# A nanobody against a MarR family regulator

A cysteine on a β-strand, with acidic residues on either side, marks this site on a MarR family transcriptional regulator from Coprobacillaceae. All structures and binding outcomes described here are computed, not measured.

Target sequence: MRESEAVSYIKHINDCLKKRANNSLRKEGLTLMQSHVLLKLQDAPDQRMTFKEIEKDLHVAQSTTAGLLGRLQEKNLIDCCDDPKDKRIKIACLSQKGESHCAQVRHNIAQANRLMVSGLTQEEIDTLADLLSKVYSNLENE

Starting nanobody sequence: DVQLVESGGGLVQPGGSLRLSCAASESKLHRYAMAWYRQGPGEQRELVAVIFSNGSTEYADSVKGRFTISRDNAKNMVYLLMSNLRPEDTAVYYCNRNDRDPWGQGTQVTVSS

Predicted starting complex, target first:
């Protein structure tokens, strides 16, 4: 009974967080997947990844990856070029505008995190994180 | 829709140096990866160097250590410094945004014998 309530809250919380993120990104004309790619590029060495590395990270078809990156390039959020060592390899690099977008996204995430734990003490926040980590570990090991 | 004009080519002896220049009609060149290509007689155009908007670079193995790509965003220019030139470097050299722009006339580099 209480465990089914916990599962329900997890699902509803995730839905709320997705809705907030989508609303923020819609104002910028971006999808969650596009934003995810930009954040991944920000964290990559030299802020660059091959198209193949991005495809692997997204778990989607090559044509879907190429279309997504094309739209990001049209918005000047990334730039792309072939690898001079192997013309079959395409590289995406985060642009300055893309870097500014990532900064805004991280700010919005921080605001959402503060809202989500509003009214909790630090002890309660720590306990929540520990409990969720254990729940996650149970599912990850299966 | 960026018009690109290459210059700086010429005849040079083996071991010599040249600096190629690429002038663009678009003032926002700094937003894009820029690349140098070359095409030798009877060959396909090959990519030899890239500079990304963040300043990082990549080179073809055949030119690494000898060629240096750079940019001057204030002048809206991209450069290719070629050192220790060899006869196999003889080609028409072009700049482009990863094959996105109309190709210019290029600039001929000839390394004598």
């Amino acid at each position: 009974m209480r465990e089914s309530e916990a599962v329900s809250y997890i699902k509803h919380i995730n839905d709320c967080l997705k809705k907030r993120a989508n609303n923020s990104l819609r104002k910028e004309g971006l999808t969650l997947m596009q934003s995810h790619v930009l954040l991944k590029l920000q964290d990559a060495p030299d802020q660059r990844m091959t198209f193949k590395e991005i495809e692997k990270d997204l778990h989607v078809a090559q044509s879907t990856t190429a279309g997504l990156l094309g739209r990001l390039q049209e918005k000047n959020l990334i730039d792309c070029c072939d690898d001079p060592k192997d013309k079959r390899i395409k590289i995406a690099c985060l642009s300055q505008k893309g870097e500014s977008h990532c900064a805004q996204v991280r700010h919005n995430i921080a605001q959402a995190n503060r809202l989500m734990v509003s009214g909790l003490t630090q002890e309660e926040i720590d306990t929540l994180a520990d409990l969720l980590s254990k729940v996650y570990s149970n599912l990850e090991n299966e | 829709d960026v018009q690109l004009v290459e210059s700086g080519g010429g005849l040079v002896q083996p071991g010599g140096s040249l600096r190629l220049s690429c002038a663009a009609s678009e003032s926002k060149l700094h937003r894009y990866a820029m690349a140098w290509y070359r095409q030798g007689p009877g060959e396909q155009r090959e990519l030899v160097a890239v500079i990304f908007s963040n300043g990082s670079t990549e080179y073809a193995d055949s030119v690494k250590g000898r060629f240096t790509i750079s940019r001057d965003n204030a002048k809206n220019m991209v450069y290719l410094l070629m050192s220790n030139l060899r006869p196999e470097d003889t080609a028409v050299y072009y700049c482009n945004r990863n094959d996105r722009d109309p190709w210019g006339q290029g600039t001929q580099v000839t390394v004598s014998s």

Residues are numbered sequentially along each chain, without an antibody numbering scheme. Every mutation is in the nanobody, and each trial is compared with the baseline, the best design up to that point.

## 1. Ser56→Trp

Ser56 in CDR2 hydrogen-bonds to the target's Arg48 and rests against it. The predicted effect of Ser56→Trp is about neutral, and the baseline stands.

The indole lies against target Asp46 and Arg48, but the hydrogen bond goes. The binder's Phe52 also loses Arg48, and its Asn54 loses the Asp46 backbone. Added surface probably just offsets these losses.

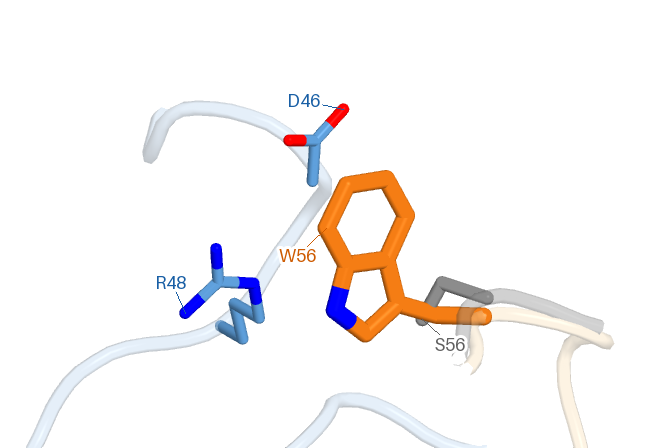
Ser56→Trp beside target Asp46 and Arg48, with the old side chain gray, the new one orange and target residues blue. In every panel, a dashed line is a polar contact in that particular model; the description keeps to bonds found in a majority of the models.

## 2. Phe52→Tyr + Ser56→Gly

Phe52 in CDR2 covers target Arg48, Cys81, Ile91 and Cys93, while Ser56 bonds to Arg48. With both mutations applied, binding is expected to weaken.

No reliable pose emerges. A hydroxyl may suit this largely nonpolar patch poorly, and glycine gives up a hydrogen bond, but their effects cannot be separated.

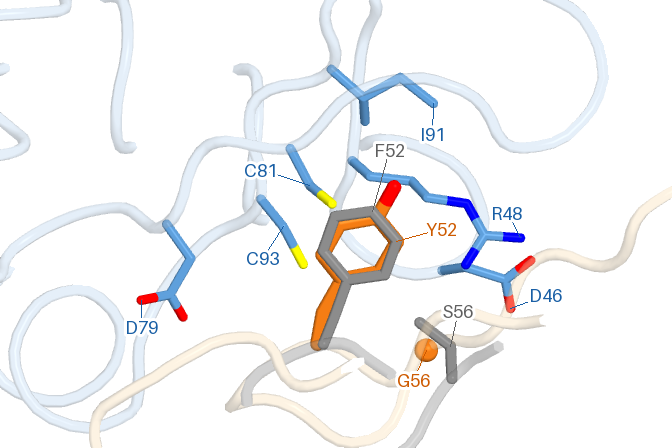
Phe52→Tyr + Ser56→Gly with target Arg48, Cys81, Ile91 and Cys93.

## 3. Asn98→Asp

Asn98 in CDR3 touches target Cys81 and hydrogen-bonds to the backbone of Asp82. Asn98→Asp likely makes the nanobody a looser binder in the prediction.

The variant cannot be placed with confidence. Aspartate lacks the amide's hydrogen-bond donor and brings negative charge toward an acidic strand, either of which could be costly.

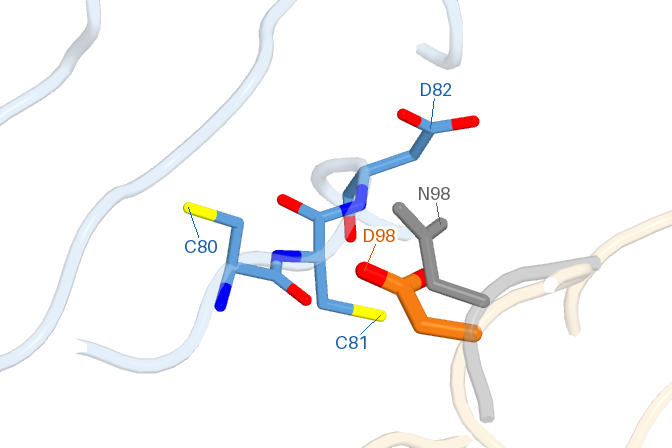
Asn98→Asp laid onto the earlier design's pose, with target Cys80, Cys81 and Asp82.

## 4. Asn98→Gly

This trial removes the same asparagine side chain, which lies against target Cys81 and Asp82. Asn98→Gly greatly improves predicted binding and becomes the baseline.

Gly98 only grazes Cys81, so new contacts do not explain the gain. Glycine may relieve crowding or let CDR3 adopt a shape that neither asparagine nor aspartate favors.

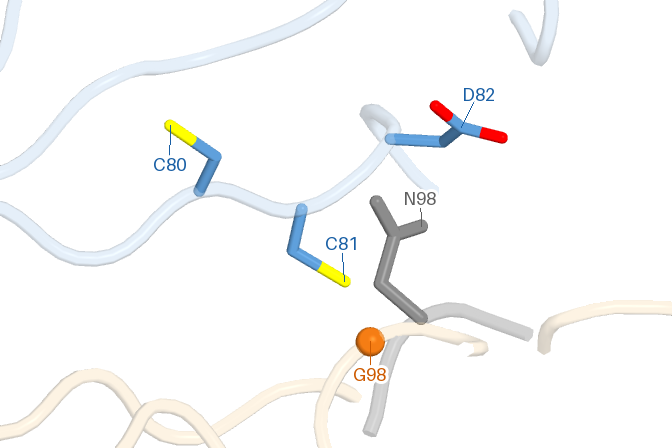
Asn98→Gly with target Cys80, Cys81 and Asp82.

## 5. Tyr32→Asp + Asn54→Thr

Tyr32 in CDR1 brushes target Asn76 and Asp79. Asn54 in CDR2 bonds to the Asp46 backbone and touches Cys93. The variant is predicted to bind far worse than the baseline.

Its pose is uncertain. Losing the asparagine's contacts is one possible cause, but the pair does not identify which mutation matters.

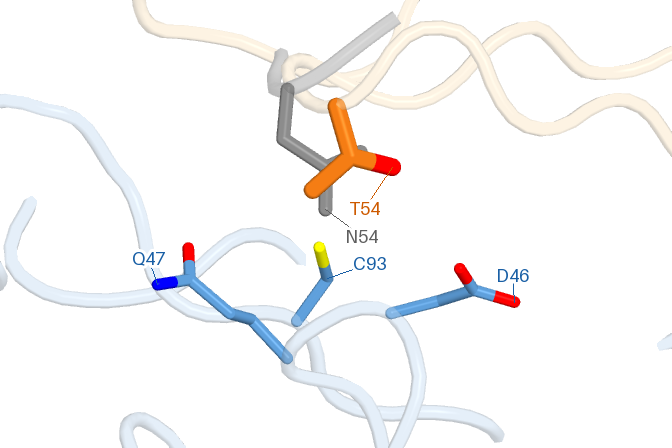
Asn54→Thr with target Asp46, Gln47 and Cys93.

## 6. Tyr32→Ile + Asn54→His

The same positions change, replacing the tyrosine near target Asp79 and the asparagine bonded to Asp46. The computed result is a large loss of binding.

There is again no dependable pose. Histidine may be unable to reproduce the amide's geometry, though isoleucine could also contribute.

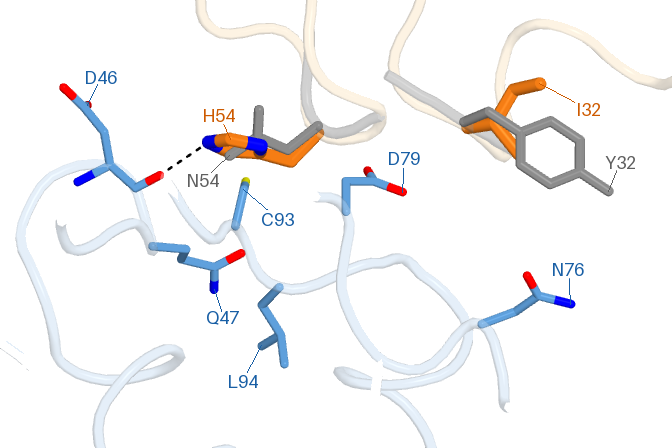
Tyr32→Ile + Asn54→His with target Asp46, Gln47, Asn76, Asp79 and Cys93.

## 7. Ala35→Ile

Ala35, at the end of CDR1, makes slight contact with target Cys81. The prediction for Ala35→Ile is strongly unfavorable.

No convincing complex forms. A light contact need not mean spare room, and the branched side chain may crowd Cys81 or the nanobody's own neighboring residues.

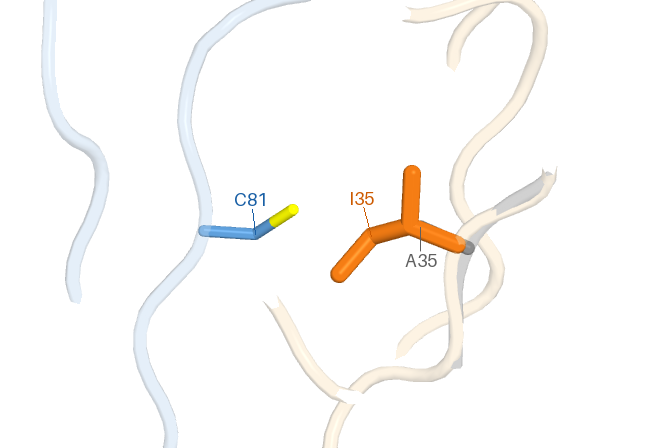
Ala35→Ile laid onto the earlier design's pose, beside target Cys81.

## 8. Ala35→Leu + Phe52→Tyr

Both original residues reach target Cys81, and Phe52 also covers Arg48, Ile91 and Cys93. With these mutations, modelled binding weakens sharply.

The pose is unresolved. Crowding at position 35 would fit the isoleucine result, but Tyr52 has appeared in a weaker variant too, so either may be responsible.

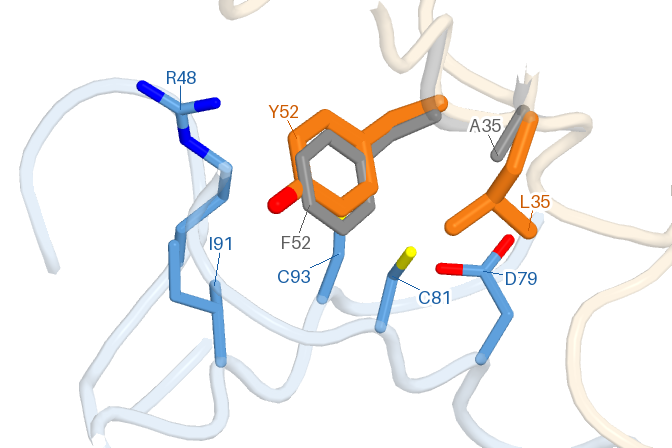
Ala35→Leu + Phe52→Tyr laid onto the earlier design's pose, with target Arg48, Cys81, Ile91 and Cys93.

## 9. Asn54→Thr

Asn54, which contacts the target's Asp46 backbone and Cys93, now changes alone. The result is predicted to be a much looser binder.

No trustworthy pose is found. In this baseline, the shorter, branched threonine apparently cannot stand in for the amide, which could also account for trial 5.

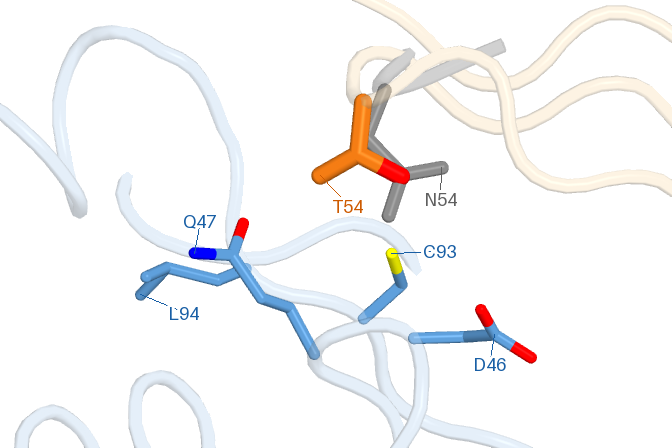
Asn54→Thr with target Asp46, Gln47, Cys93 and Leu94.

## 10. Tyr32→Asp + Ala33→Leu + Asn54→Thr

Tyr32 skims target Asn76 and Asp79, Ala33 meets Asp79 through packing and a backbone hydrogen bond, and Asn54 contacts Asp46 and Cys93. Together the mutations severely impair predicted binding.

The variant has no settled pose. Since Thr54 alone is costly in this baseline, the result says little about the CDR1 mutations.

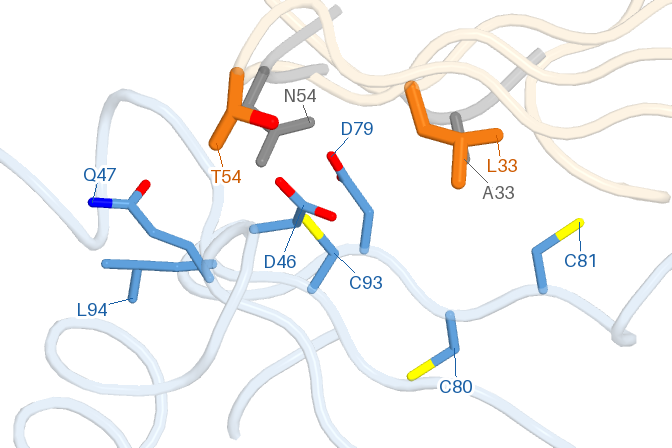
Ala33→Leu + Asn54→Thr with target Asp46, Asp79, Cys81 and Cys93.

## 11. Tyr32→Asp + Ala33→Leu + Asp99→Arg

Tyr32 and Ala33 lie by target Asp79, while Asp99 in CDR3 has no lasting target contact. This variant is predicted to bind better and becomes the baseline.

Leu33 reaches across target Asp79, Cys81 and Cys93. Asp32 touches Ser95 and Gln96 and bonds to the Gln96 backbone, although it sits near the like charge of Asp79. Arg99 makes no steady contact, but may help by making the nanobody less negative against an acidic site.

Elsewhere in the binder, Phe52 leaves Cys81, Ser53 trades its bonds to Asp79 for the Leu94 backbone, and Arg100 bonds to Asn76 and the Gln73 backbone. The interface shifts, and no single mutation can take the credit.

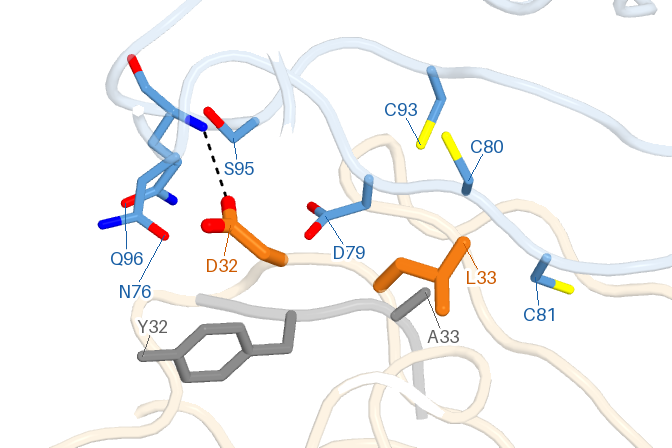
Tyr32→Asp + Ala33→Leu with target Asp79, Cys81, Cys93, Ser95 and Gln96.

## 12. Asp32→Gly + Asn54→Thr

Asp32 contacts target Ser95 and Gln96 near Asp79, and Asn54 bonds to the Asp46 backbone. The computed result is a gain in binding, and both mutations carry forward.

Gly32 barely reaches Asp79 and removes the like-charge pairing. Thr54 hydrogen-bonds to Asp46 and rests on Asp46 and Gln47. The binder's Ser56 switches its bond from Arg48 to Asp46, while Arg100 loses a salt bridge to Asp79.

Threonine was costly in trial 9, so its fit probably depends on its surroundings. The shifted interface may accommodate it, or the gain may come mainly from glycine.

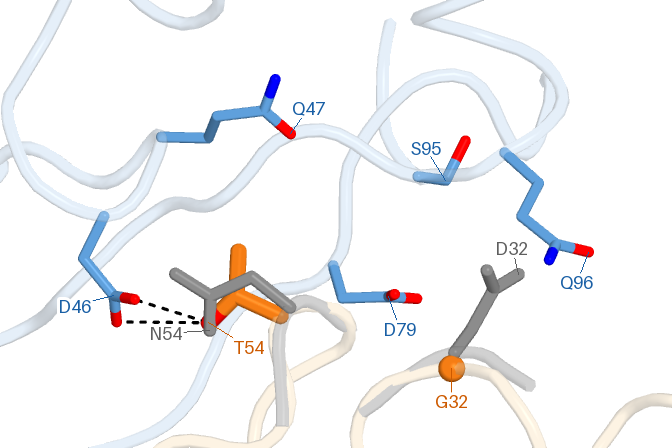
Asp32→Gly + Asn54→Thr with target Asp46, Gln47, Asp79 and Gln96.

## 13. Thr54→Ser + Ser56→Val + Arg97→Lys

Thr54 and Ser56 both bond to target Asp46, and Thr54 also touches Gln47. Arg97 in CDR3 grazes Cys80. The prediction for this combination is strongly unfavorable.

No pose is credible. Valine cannot keep the bond to Asp46, and serine lacks threonine's methyl group for packing. Either could matter, as could the lysine.

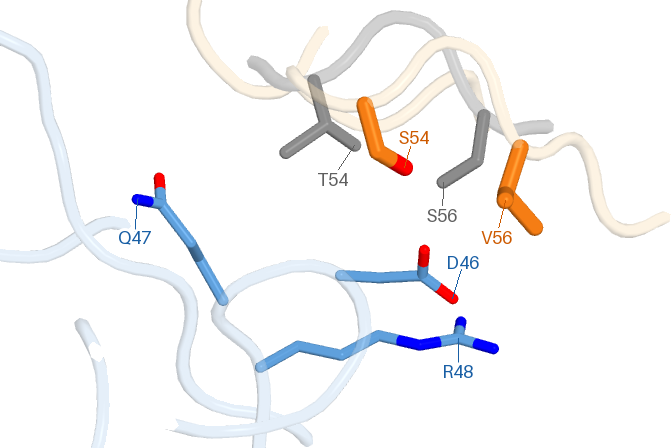
Thr54→Ser + Ser56→Val with target Asp46, Gln47 and Arg48.

## 14. Leu33→Ala + Thr54→Asn + Arg100→Leu

Leu33 contacts target Asp79 and Cys81, Thr54 engages Asp46 and Gln47, and Arg100 bonds to Gln73 and Asn76. With all three replaced, binding is expected to weaken.

Ala33 touches only Asp79, Asn54 returns to the Asp46 backbone and Cys93, and Leu100 merely brushes Gln73. The binder's Ser53 moves back from Leu94 to Asp79 and Phe52 regains Cys81, but Arg31 loses Gln96 and Leu47 loses Cys81. The restored contacts apparently do not repay the lost packing and arginine bonds.

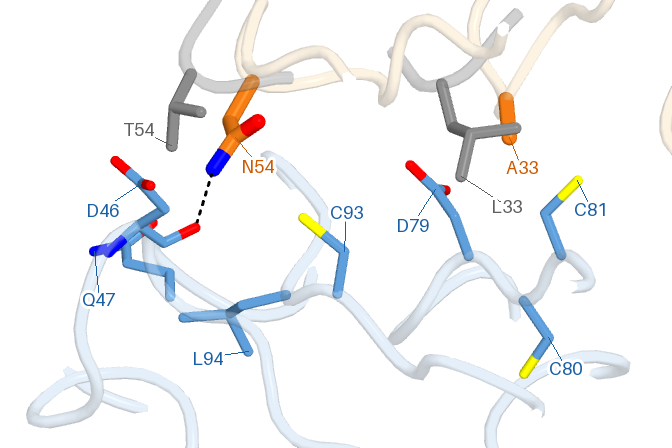
Leu33→Ala + Thr54→Asn with target Asp46, Gln47, Asp79, Cys81 and Cys93.

## 15. Leu33→Thr + Thr54→Tyr

Leu33 lies over target Asp79 and Cys81, and Thr54 over Asp46 and Gln47. These mutations likely give a looser binder in the model, leaving the baseline unchanged.

Thr33 adds a hydrogen bond to Asp79 but no longer reaches Cys81. Tyr54 touches Gln47 and Leu94 and bonds to the Ser95 backbone. The binder's Ser53 regains Asp79, but positions 54 and 56 stop bonding to Asp46, and Glu58 approaches the like charge of target Asp83. These losses may outweigh the new bonds.

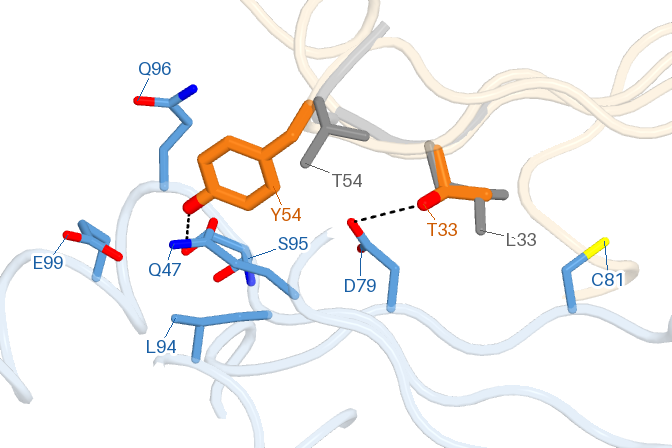
Leu33→Thr + Thr54→Tyr with target Gln47, Asp79, Cys81, Leu94 and Ser95.

## The resulting design

The best design comes from trial 12 and carries Tyr32→Gly + Ala33→Leu + Asn54→Thr + Asn98→Gly + Asp99→Arg. It is predicted to bind far better than the start, with moderate confidence in the modelled interface.

Final nanobody sequence: DVQLVESGGGLVQPGGSLRLSCAASESKLHRGLMAWYRQGPGEQRELVAVIFSTGSTEYADSVKGRFTISRDNAKNMVYLLMSNLRPEDTAVYYCNRGRRDPWGQGTQVTVSS

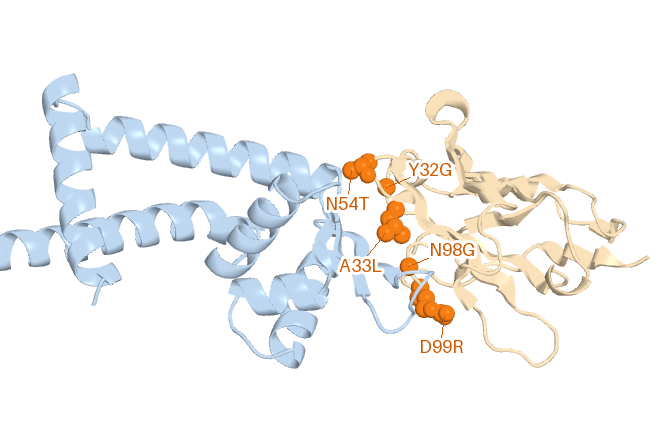
The whole final complex, with the target pale blue, the nanobody pale orange and side chains that differ from the start as orange spheres.

## What the target wants

The predictions favor a nonpolar center. The binder's Leu33, Leu47 and Val50 gather around target Cys81, the latter two also covering Pro84, while Phe52 lies on Arg48, Ile91 and Cys93.

Around that center they favor matched polar groups. Small hydroxyl side chains at binder positions 54 and 56 serve Asp46, and Ser53 bonds to the Leu94 backbone. Glu58 pairs with Arg48 and Lys85, Arg100 bonds to Gln73 and Asn76, and Arg31 rests on Gln96. These preferences rest on modelled contacts and, where tested, mostly on combined mutations.

Glycine at 98 is the clearest single gain, and glycine at 32 and arginine at 99 accompany further ones. The predictions disfavor aspartate at 98, bulk at 35 and, less certainly, tyrosine at 52. They also caution against judging position 54 in isolation, since threonine there appears to fit only once other residues have changed.